Mutating a minibinder against a CYTH domain-containing protein

The target is a CYTH domain-containing protein from Candidatus Terrybacteria.

Target sequence: MREVELKWRITDAAFREGLWRLAIDEERIMRFRALMPHLRQASDDELRARFGPDIIGNLESAFERNIIYRTPEGVEVRLRMTVLHRALHGNADRHYELALKGPPDPDSEFQDRDEQTLPLGSPPGNLVEGFLRRLGWEITDVYEDHRTDLRLGGVLISKRVFPVLGTWMEIEGMPEGILRCAQSFGLTKENAVRKGWRTIWREYCEAHFEAGYDSHQLTFSAVRFKRGGGHRQ

Starting minibinder: MSIIKEFIKKFLDILDEIPPSKPKYKEDREKLKELYKKFLETEDEEEEDEIGEEFFELAFKLIEAIEKDEEK

This is the structural model for those sequences.
Amino acid sequence: MREVELKWRITDAAFREGLWRLAIDEERIMRFRALMPHLRQASDDELRARFGPDIIGNLESAFERNIIYRTPEGVEVRLRMTVLHRALHGNADRHYELALKGPPDPDSEFQDRDEQTLPLGSPPGNLVEGFLRRLGWEITDVYEDHRTDLRLGGVLISKRVFPVLGTWMEIEGMPEGILRCAQSFGLTKENAVRKGWRTIWREYCEAHFEAGYDSHQLTFSAVRFKRGGGHRQ
Amino acid sequence: MSIIKEFIKKFLDILDEIPPSKPKYKEDREKLKELYKKFLETEDEEEEDEIGEEFFELAFKLIEAIEKDEEK
């Protein structure tokens, strides 16, 4: 399956504002007010309450840990662990998935690549990681984030919150759908990033060399170790 | 052969190298081989995912049981 996406840095406020516009089409609201005079005085909060509860009330967030392995054959494979926030304390709700990503199309203005996925269900994580190690797979990178996904307008919209890197937005789908959706958030193709997360993190580490970050590790525990008094030791 | 099919094959090969300490693992190992054969025969991606999930659910249960037997 082809994965086609773009990334942007975004604030939480801008993300919520953009979701509101996308769900409650601003042009449609203005047309409602023009065609139905008694809606003309309705506040944005009243319109959000009428049309937005399904979007806001249905948003679900998860913690993700992504472990990048290199096989003995030199292939990179991602193991992703996902836990819904509402289930963070239950091991039975940890889902694992392997993903294999092909090289990005260098001629595309989007991050465009083949992706193969293999869901593993919810086994104990130590057994999964132990088995991969037995296969001779070696960890090259680890990165974690909190993720909120929504399918709307024929695209997948993702807010991702990383340690240090902060809040980002991904939009995945057909190219024209991505760009249309981005407009609701005030985002443009010219402001987009089409790099992988490991490249984004590596470039950040290089630009902030004095902070002493590990360019192979973007985790909440490791970054917290570098942020606090004495933790940067 | 797809990289996913090769991965499942390697998983099965590793399981076959673990000496069975009890006959009860024979049926589970045979079921895994059956699931692998079904996986090779399918051309539908959604069916591949379903078979793969069944394979790994059983495989990790088997690994966990074997490890507990080794610990005694």

Every structure and binding effect that follows comes from computation rather than measurement.

1. Our first candidate, p.Ile4Lys, is predicted to stabilize the complex. Ile4, in the binder's first helix, lies against target Gln116 and Leu118. Lysine keeps the Leu118 contact, reaches the neighboring Thr117 and hydrogen-bonds to its backbone. A long carbon chain with a polar tip plausibly suits this target strand. The candidate becomes the running best.

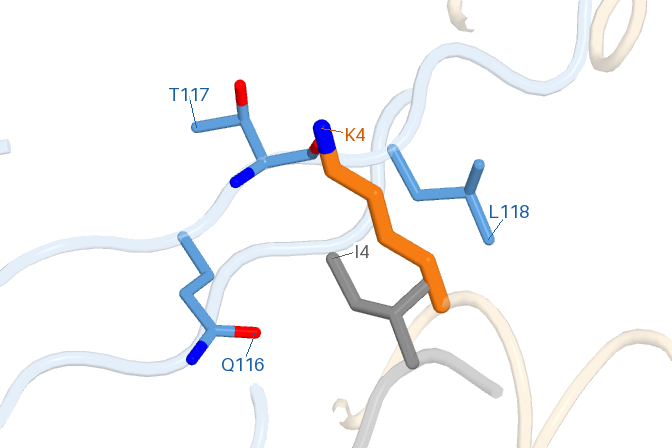
The p.Ile4Lys mutation beside target Gln116, Thr117 and Leu118, with the old side chain gray, the new one orange and target residues blue. Only one of the repeated predictions is pictured each time, with dashes for its possible hydrogen bonds; some don't hold up in repeat predictions, and the text doesn't count them.

2. In the binder's third helix, p.Phe56Met leaves predicted stability about the same. Phenylalanine touches target Leu118 and Leu120, while methionine touches only Leu120. A flexible hydrophobic chain of similar bulk can apparently stand in for the ring, but we keep the running best.

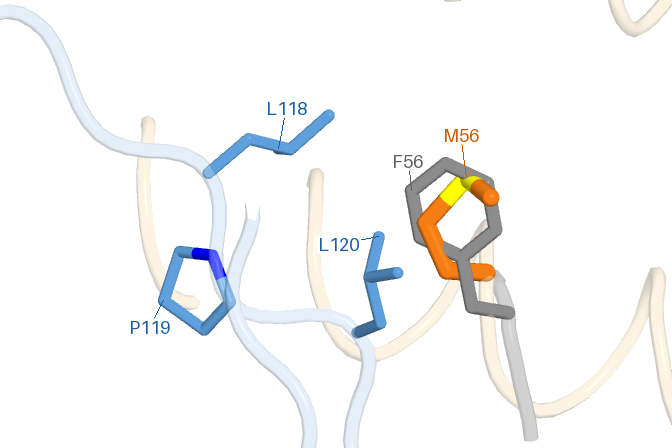
The p.Phe56Met mutation with target Leu118, Pro119 and Leu120.

3. Back in the first helix, p.Lys10Phe is predicted to destabilize the complex. Binder Lys10 forms a salt bridge with target Glu73, in a loop. The phenylalanine variant cannot be placed reliably on the target, so we cannot say whether the missing charge or the added ring is responsible. We keep lysine.

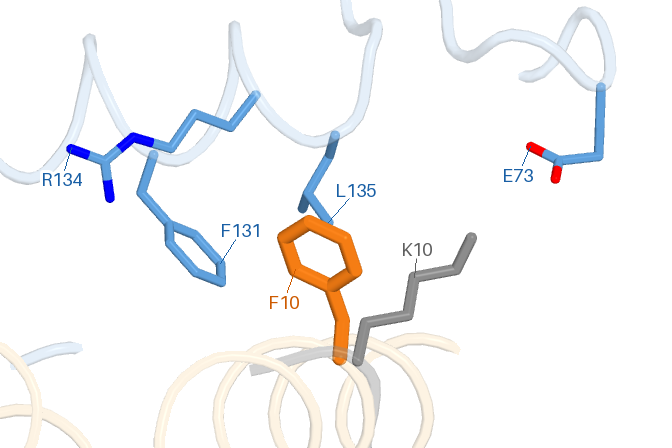
The p.Lys10Phe variant laid onto the earlier design's pose, with target Glu73, Phe131, Arg134 and Leu135.

4. The mutation p.Phe56Trp is also predicted to destabilize the complex. Tryptophan still meets target Leu118 and Leu120, but binder Asp49 and Glu53 come away from target Pro119. The larger ring may prop the third helix away from this strand. Phe56 stays.

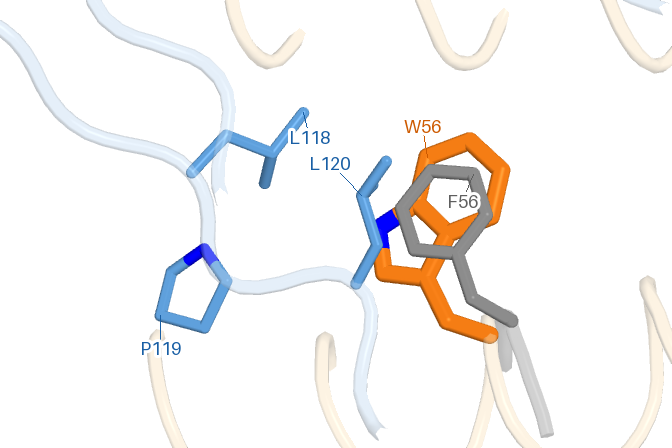
The p.Phe56Trp mutation next to target Leu118, Pro119 and Leu120.

5. With p.Asp49Lys, predicted stability hardly moves. Either side chain at this third-helix position rests against target Pro119, which has no charge to favor one over the other. Binder Lys4 loses its hydrogen bond to target Thr117, so that bond may not be essential. The running best is unchanged.

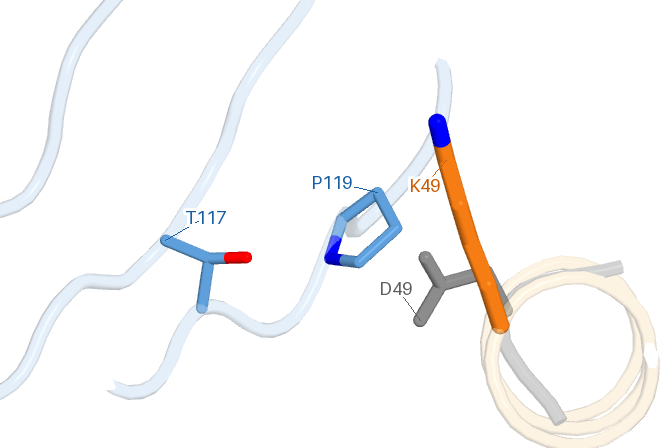
The p.Asp49Lys mutation near target Thr117 and Pro119.

6. Next comes p.Ile14Gly, in the first helix, and it is predicted to stabilize the complex. Isoleucine sits against Phe131 and Leu135 of the target's helix, which glycine only grazes. Meanwhile, binder Phe11 gains target Leu98 and Leu132, and binder Phe7 trades target Leu98 and Leu118 for Val77. Glycine usually weakens a helix, but removing bulk here may let these rings settle more snugly. This is our new running best.

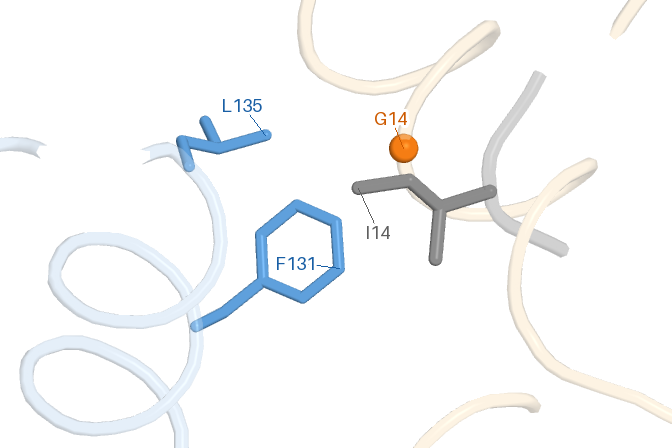
The p.Ile14Gly mutation with target Phe131 and Leu135.

7. In the loop after the first helix, p.Ile18Met is predicted to stabilize the complex further. Isoleucine touches target Arg134, and the longer methionine reaches Phe131 as well. Binder Ile8 also picks up target Leu118, while binder Asp49 and Glu53 leave Pro119. The added hydrophobic contact seems to outweigh those losses, and we carry the mutation forward.

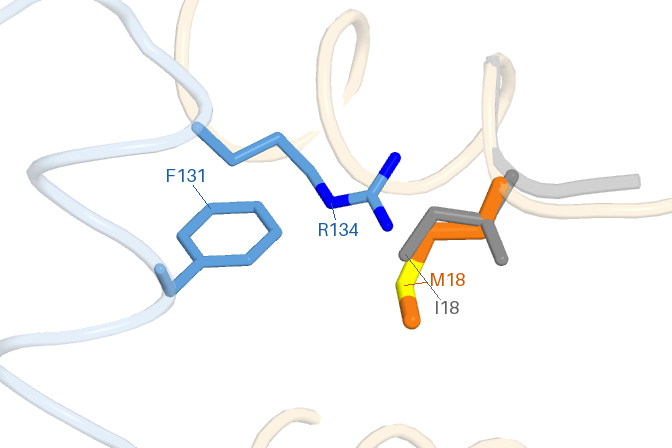
The p.Ile18Met mutation beside target Phe131 and Arg134.

8. A destabilized complex is the prediction for p.Phe11Ser. Serine still touches target Phe131, and binder Phe60 now does too, but binder Ile8 loses target Leu118. A small polar side chain probably leaves unfilled the hydrophobic space that the ring occupies. We retain Phe11.

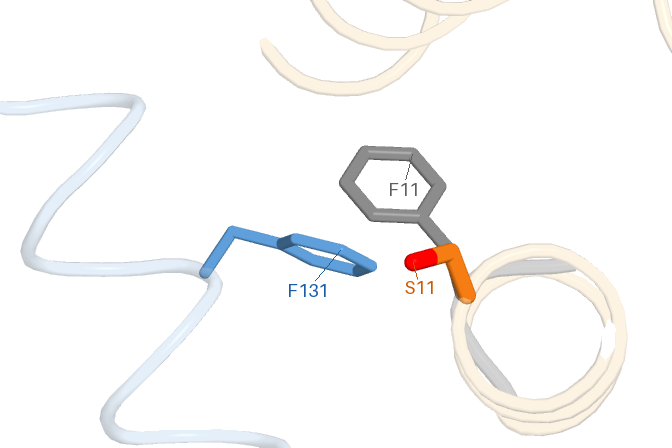
The p.Phe11Ser mutation facing target Phe131.

9. Together, p.Lys10Gln/p.Glu64Ala make little difference to predicted stability. Glutamine gives up the salt bridge to target Glu73 and just brushes target Leu135 and Trp137. In the third helix, alanine touches target Leu127 as glutamate does. The salt bridge looks dispensable, although the mutations could be offsetting each other. We adopt neither.

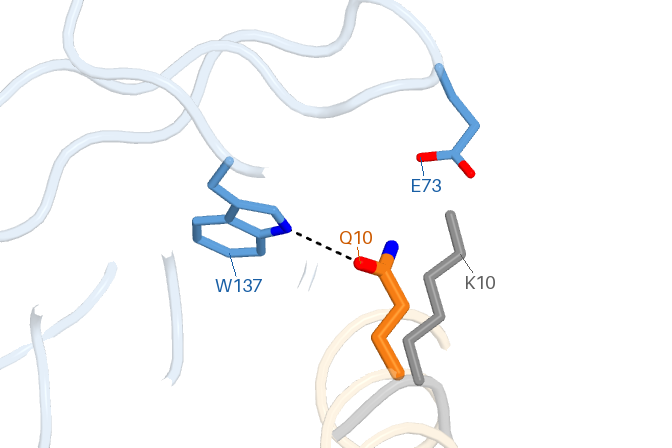
The p.Lys10Gln mutation with target Glu73 and Trp137.

10. The candidate carrying p.Phe60His is predicted to destabilize the complex severely. Phe60, in the binder's third helix, nestles against target Pro123, Leu127 and Val128. With histidine, no dependable binding arrangement emerges, so its contacts are unknown. A smaller, more polar ring is presumably a poor match for this nonpolar patch, and Phe60 stays.

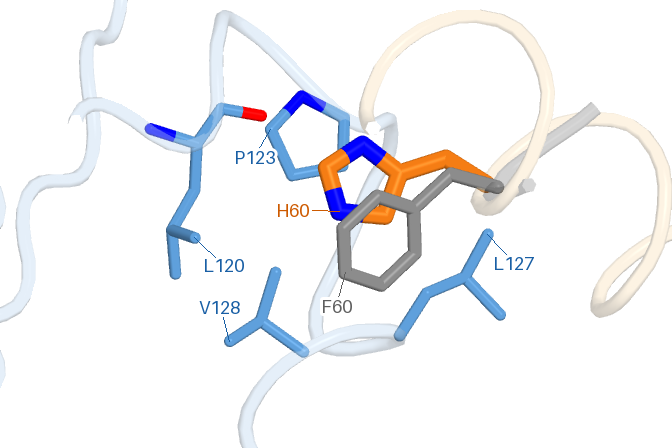
The p.Phe60His mutation with target Leu120, Pro123, Leu127 and Val128.

11. When we turn to p.Phe56Val, the complex is predicted to be destabilized. Valine keeps target Leu120 but loses Leu118, as does binder Ile8. Binder Lys4 gives up its contact and backbone hydrogen bond with target Gln116, and binder Ile3 forms such a bond instead. Methionine also misses Leu118 yet is tolerated, so valine's smaller size is the likelier problem. The running best stands.

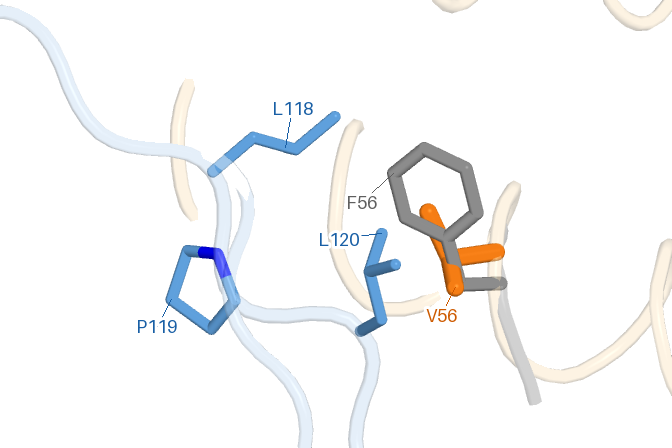
The p.Phe56Val mutation beside target Leu118, Pro119 and Leu120.

12. At the same position, p.Phe56Ala is predicted to destabilize the complex greatly. Alanine touches only target Leu120, and binder Ile3 again gains a backbone hydrogen bond to target Gln116. From methionine through valine to alanine, the predicted penalty grows as the side chain shrinks, suggesting a space that needs filling. We set this candidate aside.

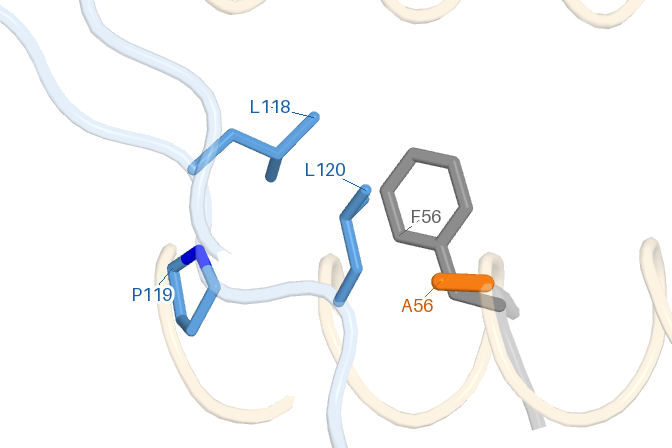
The p.Phe56Ala mutation near target Leu118, Pro119 and Leu120.

13. For p.Phe11Leu, the prediction is destabilization. Leucine keeps contact with target Phe131, but the binder shifts. Its Phe7 reaches target Phe131 and its Asp49 and Glu53 return to target Pro119, while its Lys4 loses target Gln116 and its Ile8 loses target Leu118. Since serine and leucine both fall short, the ring's size and shape probably matter beyond hydrophobicity. Phe11 remains.

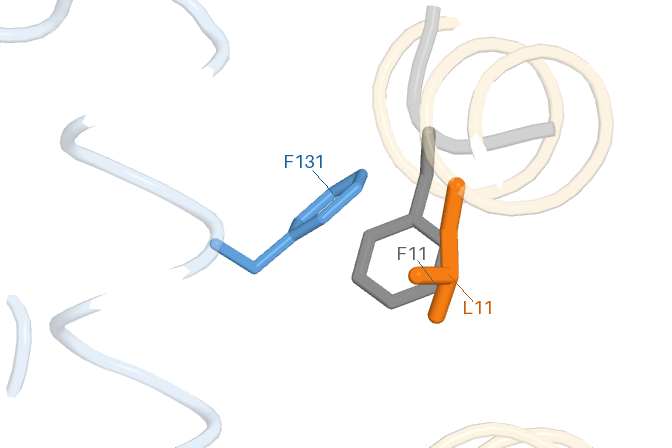
The p.Phe11Leu mutation opposite target Phe131.

14. The mutation p.Phe60Met is predicted to destabilize the complex sharply. Methionine touches the same target residues as phenylalanine, namely Pro123, Leu127 and Val128, so the contacts alone do not explain it. Taken with histidine, this suggests that the patch prefers a ring that is both rigid and nonpolar. We keep Phe60.

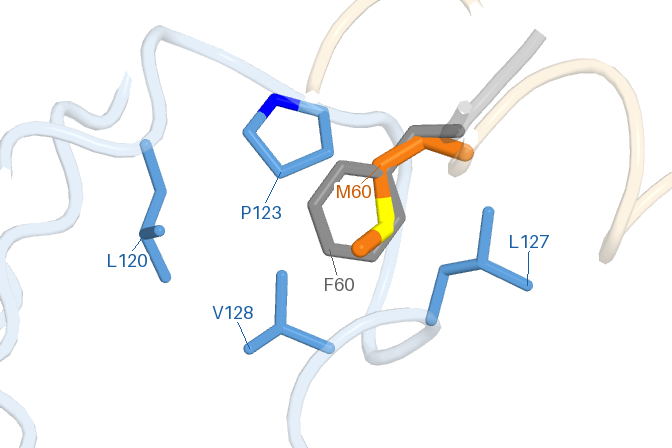
The p.Phe60Met mutation among target Leu120, Pro123, Leu127 and Val128.

15. The first-helix pair p.Ile3Leu/p.Leu15Ile is predicted to stabilize the complex. Binder position 3 still meets target Leu100, and position 15 still meets target Phe131. Moving a branch point may refine the fit, but the contacts show no cause, and neither mutation can take the credit alone. Both enter the running best.

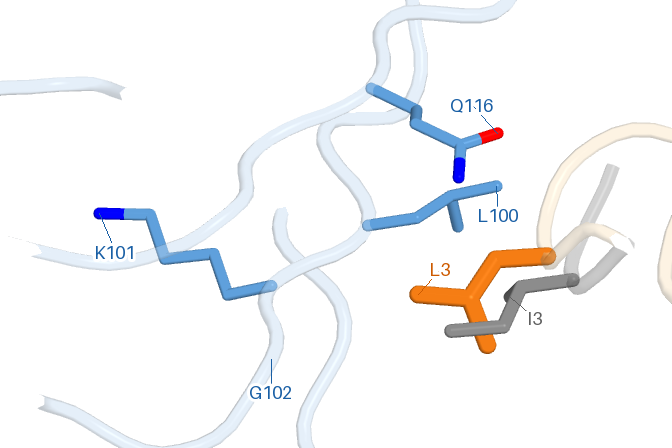
The p.Ile3Leu mutation with target Leu100, Lys101, Gly102 and Gln116.

16. On its own, p.Glu64Ala is predicted neither to stabilize nor to destabilize the complex appreciably. Both side chains touch target Leu127, so the glutamate's charged end seems to add little. This also makes it less likely that alanine masks a cost of glutamine in candidate 9. Glu64 stays.

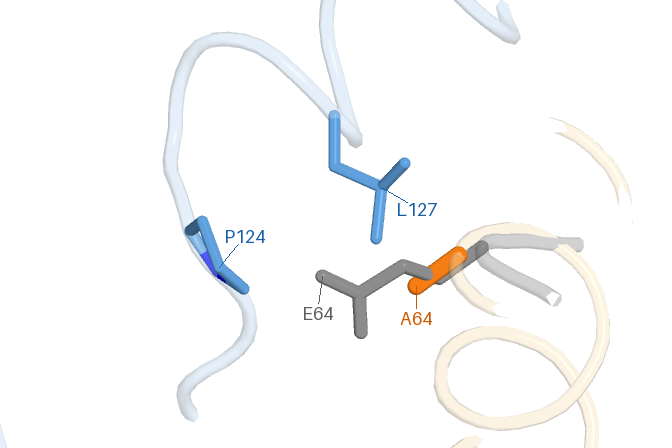
The p.Glu64Ala mutation beside target Pro124 and Leu127.

17. With p.Phe56Tyr, the complex is predicted to be strongly destabilized. Tyrosine contacts target Leu118 and Leu120 just as phenylalanine does, so the partners offer no explanation. Its hydroxyl may be crowded, or buried without a hydrogen bond, which would fit a site that also disfavors tryptophan. We keep phenylalanine.

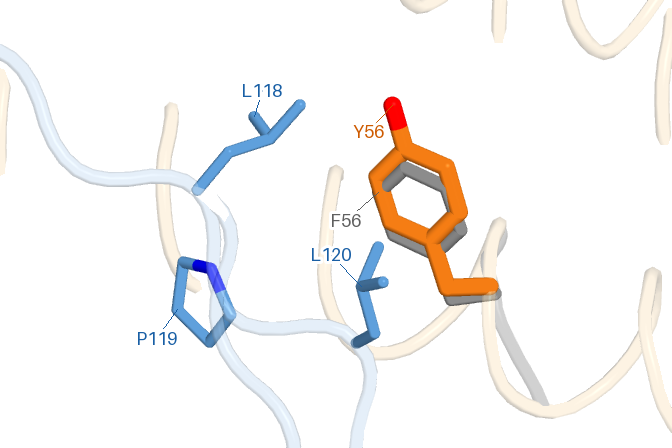
The p.Phe56Tyr mutation with target Leu118, Pro119 and Leu120.

The best design overall is candidate 15, which carries p.Ile3Leu/p.Ile4Lys/p.Ile14Gly/p.Leu15Ile/p.Ile18Met. It is predicted to form a far more stable complex than the starting design, and its interface is modelled with confidence.

Final minibinder: MSLKKEFIKKFLDGIDEMPPSKPKYKEDREKLKELYKKFLETEDEEEEDEIGEEFFELAFKLIEAIEKDEEK

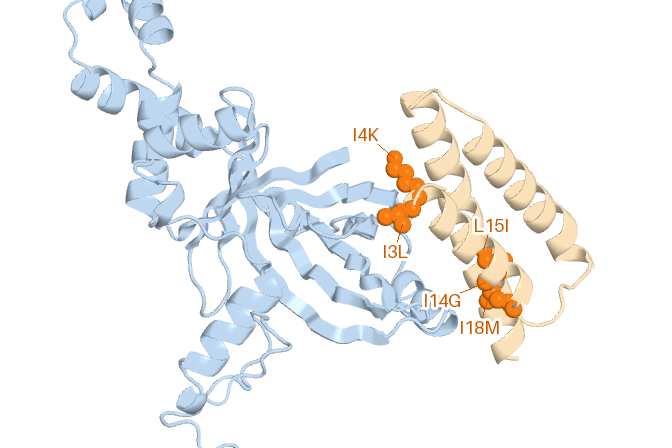
The whole final complex, with the target pale blue, the binder pale orange and side chains that differ from the start as orange spheres.

So what does this target want? The predictions favor a hydrophobic face built around the binder's phenylalanines. Phe11 fits among target Leu98, Leu120, Phe131 and Leu132, and Phe60 covers target Pro123, Leu127 and Val128; neither accepts the replacements tried. Position 56, against target Leu118 and Leu120, takes phenylalanine or methionine. Phe7 meets target Val77, Leu100 and Trp137, though its importance is untested.

Around that core, the predictions favor lysine at binder position 4 beside target Gln116, glycine over isoleucine at 14, methionine at 18 near target Arg134, and Leu3 together with Ile15. Charge looks negotiable at binder positions 49 and 64, and probably at 10, while the salt bridge from binder Glu70 to target Arg134 is untested. The choices they disfavor are phenylalanine at 10, serine or leucine at 11, histidine or methionine at 60, and anything at 56 that is much smaller, bulkier or more polar than phenylalanine.